Recognition of a helical surface on a bacterial four-helix bundle protein

A surface built from helices poses a problem of fit. A partner must bury exposed nonpolar side chains without crowding them or depriving nearby charged groups of water. This site, on a bacterial four-helix bundle protein, mixed aliphatic and aromatic residues with lysine and glutamate. Its partner was a 73-residue minibinder.

Target sequence: MESKKYRHPQIFADVLVLYKQYFQAHSNLPKLFRVTIGSEILSELSSLMRLITLANFKKENSEDWKEAISCLKDIRSRVELLKSYFFVAWEMKLISHGFYADVSNRIESISKQAARWEAWIRKQLTNNKHRS

Starting binder: MQALFDFVSQLSPEEKKKLVVSVINKVYGEELAEEAEEMIEEGGIDPTLFLIGFILSGKLEEALNDEDDDDDQ

The two are predicted to dock like this:
Amino acid sequence: MESKKYRHPQIFADVLVLYKQYFQAHSNLPKLFRVTIGSEILSELSSLMRLITLANFKKENSEDWKEAISCLKDIRSRVELLKSYFFVAWEMKLISHGFYADVSNRIESISKQAARWEAWIRKQLTNNKHRS
Amino acid sequence: MQALFDFVSQLSPEEKKKLVVSVINKVYGEELAEEAEEMIEEGGIDPTLFLIGFILSGKLEEALNDEDDDDDQ
């Protein structure tokens, strides 16, 4: 009987898909955009993957949970920034409407998952205070 | 976002061009700044949208906080 049920957070998978999707499009964008706003998009996507990994590692105690909340707040802030960058790219006619719709849907899903994860952690902190 | 577009749109086209070119020159280098200036003058890029991007990324603030004012000869 195999007991190795191993799951990465769905949020990481969604960010990785978004990263791969943008990376494939990136090289086709004009040099001026790639060097400026495009590099910020790549940097923010990398930061999201890093922050999700850090938050997932912080699960041992209430201090870890507070650090995870800080990471999740940063994730939410960076998701809003990514929305704005993709909006700018779309307004510049640099990405198709279909591409913009796809990344916008993924970003909304990522945002909702981060909010649910943070709410779960805050509930754990509240329960620990009542028990202690 | 609309408030940010409205704020930037209060700048004249010439002010937007100069600011975009200045940010690019200070942050990304003179060669890219010259290319950007040509593209703006030819109508190939929208300086409003680049200013929005530079505000969002903090690059406008970075460029405005440059302490050396006589690097242009």

All structures and binding effects described here were computed, not measured.

Initially, the binder's Tyr28 lay against target Val35 and Thr36, while its Leu32, Ala36, Ile45 and Phe50 gathered around the target's own Leu32. In the binder's fourth helix, Leu49 met target Glu91 and Met92, and Leu56 met target Leu81, Ser84 and Tyr85. Each mutant was compared with the reference, the best design up to that point.

The I24T mutant outperformed the starting design in silico by a wide margin and became the reference. Binder Ile24 had only grazed target Leu32, and threonine made no lasting contact. Elsewhere, binder Met39 and Ile45 gained target Phe33, and binder Glu35 traded a salt bridge with target Lys31 for contact with Leu32. Binder Phe50 and Phe54 lost target Ile37 and Thr36, respectively. The benefit was probably indirect, through resettled helices.

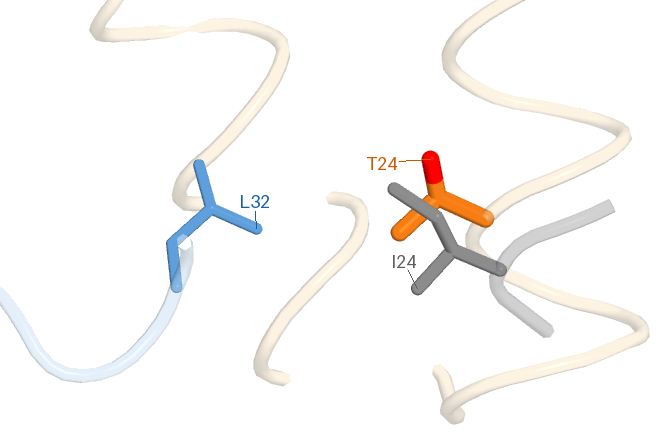
I24T near target Leu32, with the old side chain gray, the new one orange and target residues blue. Dashes in these pictures mark polar contacts in a single prediction; only those that persist from model to model count as bonds in the text.

L56I was predicted to destabilize the complex severely. Binder Leu56 had rested against target Leu81, Ser84 and Tyr85, whereas the isoleucine mutant could not be placed reliably. The two residues are isomers, which suggested that shape mattered here beyond hydrophobicity.

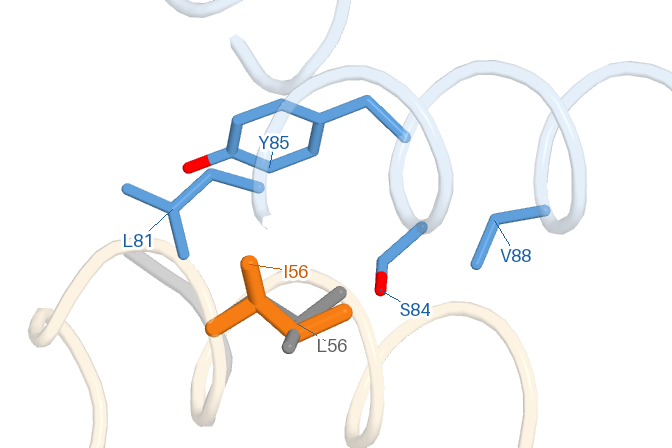
L56I beside target Leu81, Ser84, Tyr85 and Val88.

With L56Y, predicted binding was sharply reduced. The model gave no dependable arrangement to replace leucine's contacts. A rigid phenolic ring may have been a poor match for the space that leucine occupied.

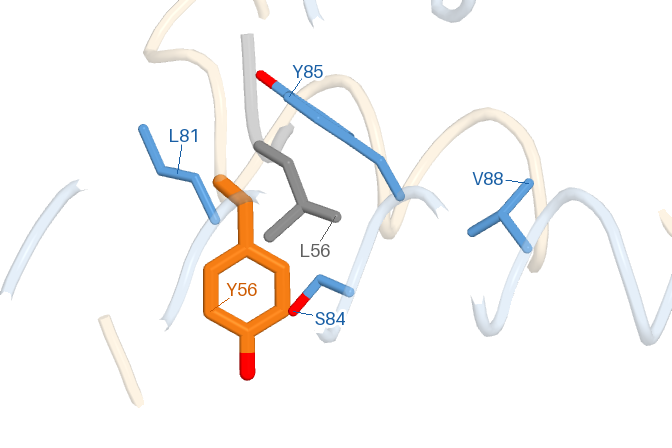
L56Y with target Leu81, Ser84, Tyr85 and Val88.

The double mutant L49Y/L56F underperformed badly in silico. Both binder leucines had touched the target, Leu49 at Glu91 and Met92, and with rings in their place the binding geometry became uncertain. Crowding was plausible, but neither substitution could be blamed individually.

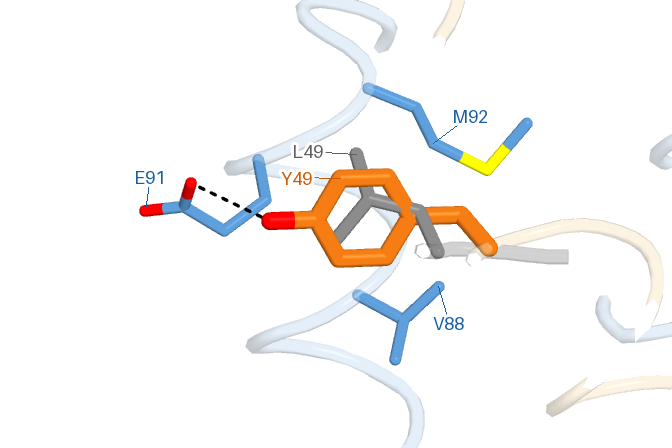
L49Y, from the double mutant, near target Val88, Glu91 and Met92.

Y28N greatly reduced predicted binding. Binder Tyr28 had covered target Val35 and Thr36, and the mutant had no well-defined position on the target. The short, polar asparagine presumably could not stand in for the broad phenolic side chain.

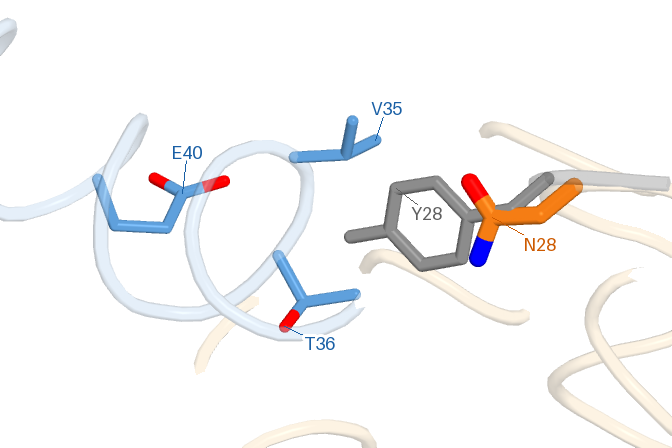
Y28N overlaid on the reference pose, with target Val35, Thr36 and Glu40.

Y28F, too, was predicted to destabilize the complex strongly, and its orientation was uncertain. Phenylalanine retains the ring and lacks only the hydroxyl, so that group appeared to matter. The nonpolar contacts of Tyr28 did not explain why.

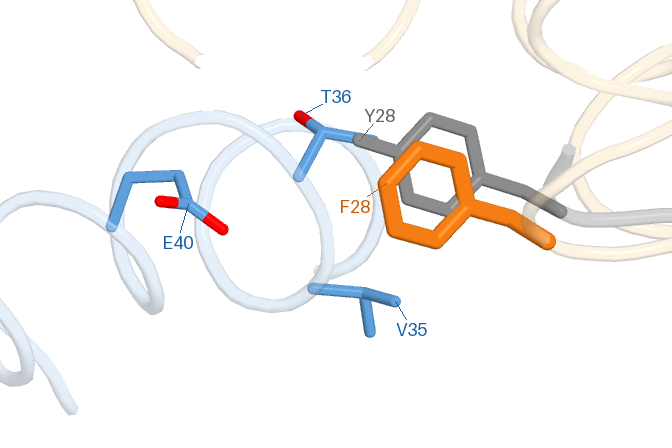
Y28F alongside target Val35, Thr36 and Glu40.

The L49Q mutant underperformed the reference by a large margin in silico. Glutamine still reached target Glu91 and Met92, as leucine had. The cost may have come from burying an amide against methionine, where leucine offered a well-fitting hydrocarbon surface.

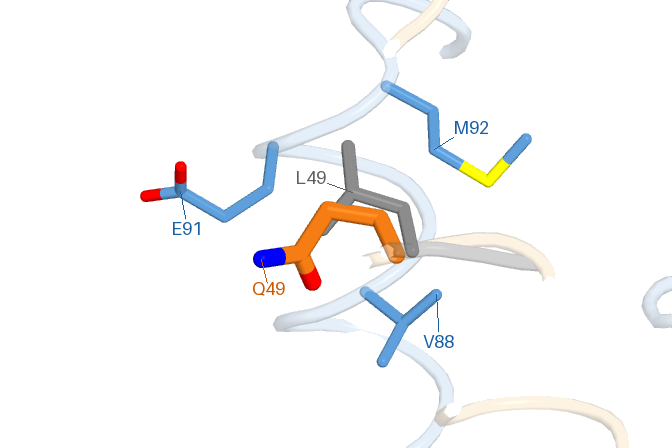
L49Q with target Val88, Glu91 and Met92.

For A36G/M39L, predicted binding fell steeply. Binder Ala36 had touched target Leu32, and binder Met39 target Phe33, but no trustworthy pose emerged for the mutant. Glycine removes a methyl group and tends to loosen helices, while leucine has less reach than methionine. Either could have been responsible.

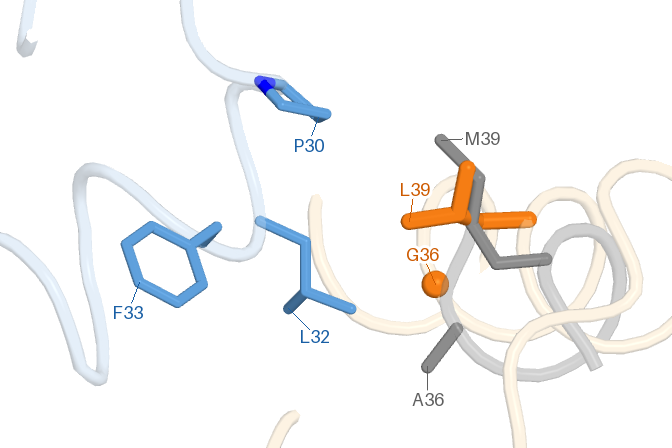
A36G/M39L near target Pro30, Leu32 and Phe33.

M39Y was predicted to stabilize the complex and was carried forward. Where methionine had met only target Phe33, tyrosine spread across Pro30, Leu32 and Phe33, although binder Glu35 drew back from target Leu32. Aromatic faces stack well against proline and phenylalanine, a likely source of the gain.

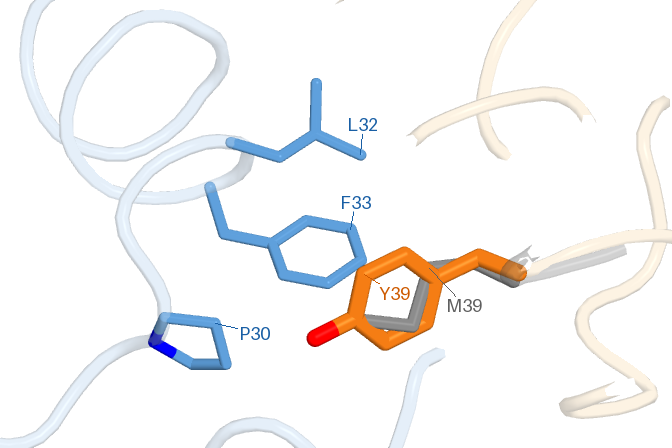
M39Y against target Pro30, Leu32 and Phe33.

The pair L56Q/K59F reduced predicted binding drastically and left the pose unresolved. Binder Lys59 had by then been only marginally in touch with target Glu40, while Leu56 was well engaged. Loss of the leucine was the likelier cause, given the earlier mutants, though the two effects were not separated.

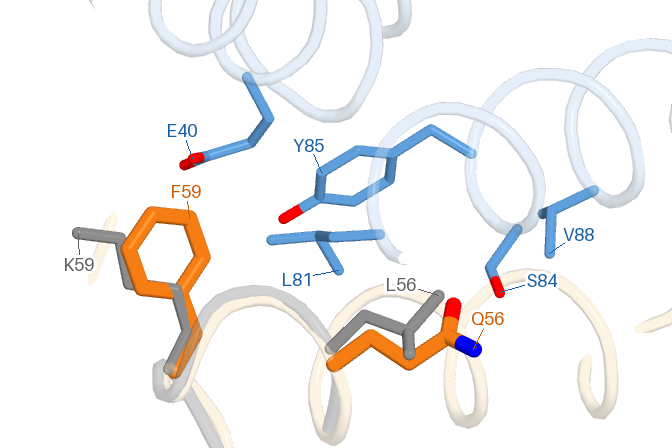
L56Q/K59F overlaid on the reference pose, with target Glu40, Leu81, Ser84, Tyr85 and Val88.

E35Q/G53F outperformed the reference in silico and replaced it. Binder Gly53 had scarcely reached target Tyr85, whereas phenylalanine contacted Thr36, Ile37, Glu40 and Tyr85. Binder Gln35 settled against target Leu32, and binder Glu31 formed a salt bridge with target Lys31. Binder Ile52 lost target Val88, and binder Ser57 lost a backbone hydrogen bond to target Tyr85. Filling the space over glycine was an attractive explanation, but the neutral amide beside a leucine may also have helped.

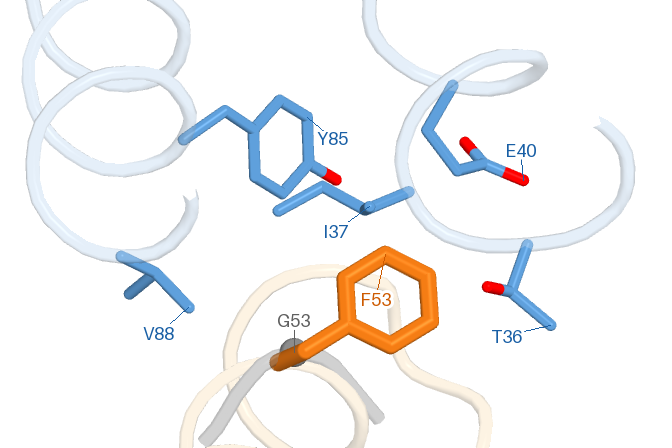
G53F, from the double mutant, among target Thr36, Ile37, Glu40, Tyr85 and Val88.

L49P was predicted to be strongly destabilizing. Proline kept the contacts with target Glu91 and Met92, but binder Leu56 lost target Leu81 and Tyr85. New contacts, including a salt bridge from binder Lys59 to target Glu40, did not compensate. Lacking a backbone NH, proline may have distorted the helix that carried both positions.

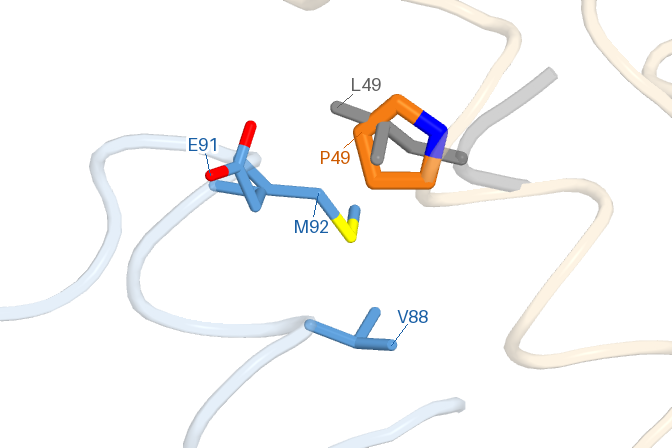
L49P beside target Val88, Glu91 and Met92.

Predicted binding was much reduced in E31I/F50L. Isoleucine gave up the salt bridge to target Lys31, and Leu50 retained Met92 but not target Leu32 or Phe33, which the ring had also reached. Binder Gln35, Tyr39 and Leu56 shed contacts as well, although Lys59 paired with target Glu40. Either the lost charge or the smaller side chain could have driven the decline.

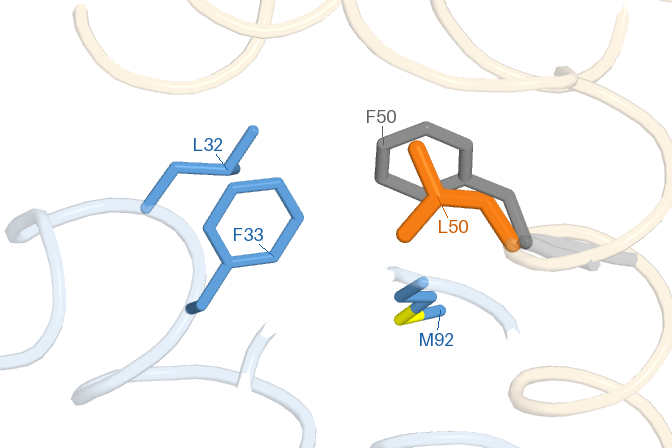
F50L, from the double mutant, with target Leu32, Phe33 and Met92.

I55V left predicted binding essentially unchanged, and the reference was kept. Neither residue made persistent contact with the target, which probably explained why removing one carbon mattered so little.

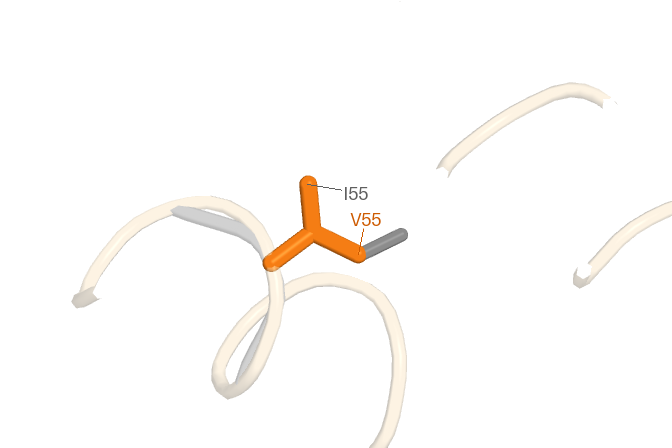
I55V, with no target residue close enough to be drawn.

The Q35A/F53H mutant underperformed in silico. Alanine still touched target Leu32, and histidine met the same target residues as Phe53, so the contacts alone did not account for the loss. A more polar ring beside target Ile37, or less surface at binder position 35, might have buried the site less effectively.

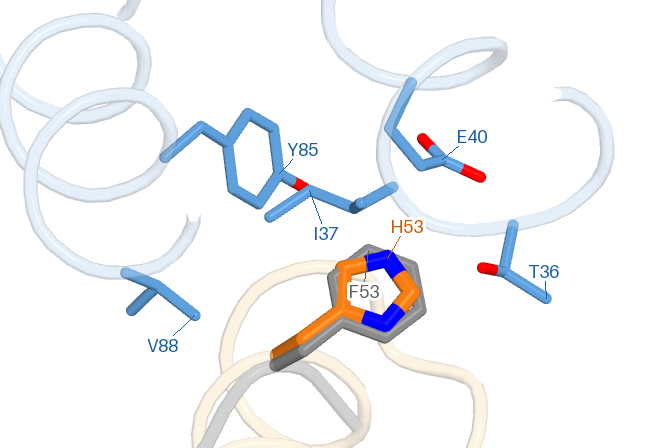
F53H, from the double mutant, among target Thr36, Ile37, Glu40, Tyr85 and Val88.

A36K/L49I was predicted to destabilize the complex greatly. Lysine remained against target Leu32, and isoleucine added target Val88 to the contacts leucine had made. However, binder Tyr28 lost target Val35, and binder Glu31 and Leu32 both lost target Lys31. A long cation replacing alanine may have displaced this region, though isoleucine's different branching could also have contributed.

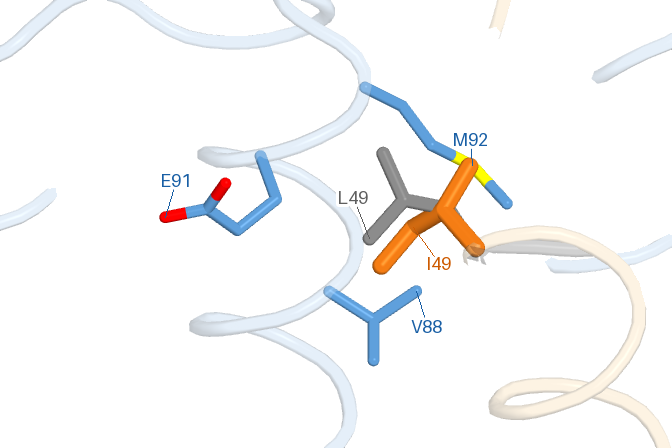
L49I, from the double mutant, near target Val88, Glu91 and Met92.

With S57V, predicted binding was reduced. Both side chains lay against target Glu40, so the contacts did not reveal a cause. A small hydroxyl-bearing residue may simply be a better neighbor for a carboxylate than a branched hydrocarbon.

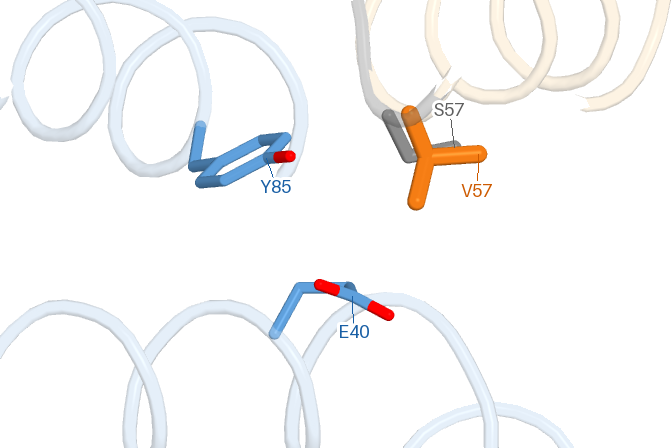
S57V next to target Glu40 and Tyr85.

The best design overall was I24T/E35Q/M39Y/G53F. It far outperformed the starting binder in silico, and its interface was modelled with confidence.

Final binder: MQALFDFVSQLSPEEKKKLVVSVTNKVYGEELAEQAEEYIEEGGIDPTLFLIFFILSGKLEEALNDEDDDDDQ

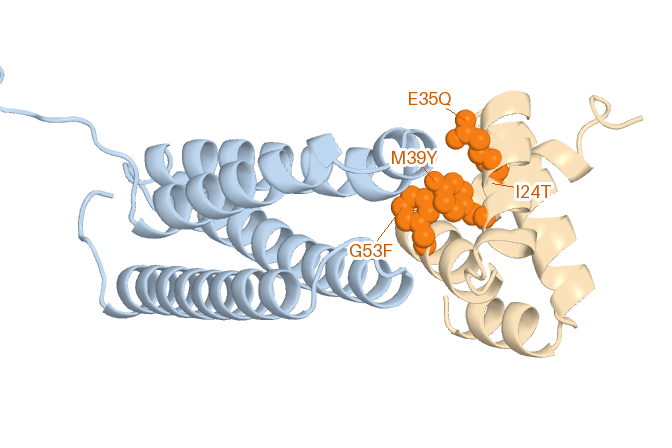
The final complex, with the target pale blue, the binder pale orange and the substituted side chains as orange spheres.

The predictions favored a binder that covered this target's nonpolar patches with closely fitted side chains. Binder Tyr39 and Phe50, supported by Leu32, Gln35, Ala36 and Ile45, enclosed the patch formed by target Pro30, Leu32 and Phe33. Tyrosine was preferred at binder position 28, over target Val35 and Thr36, and leucine at positions 49 and 56, against target Met92 and the Leu81/Tyr85 surface. Binder Phe53 spanned target Ile37 and Tyr85, although it was only tested together with changes at position 35. Among the polar residues, binder Glu31 paired with target Lys31, serine was preferred to valine at 57 beside target Glu40, and threonine was favored at 24 without steady contact.

The predictions argued against replacing either leucine, even with another hydrophobic residue, removing the Tyr28 hydroxyl, or placing proline at position 49. Glycine or lysine at 36 and leucine at 50 were also suspect, though each was seen only in a double mutant.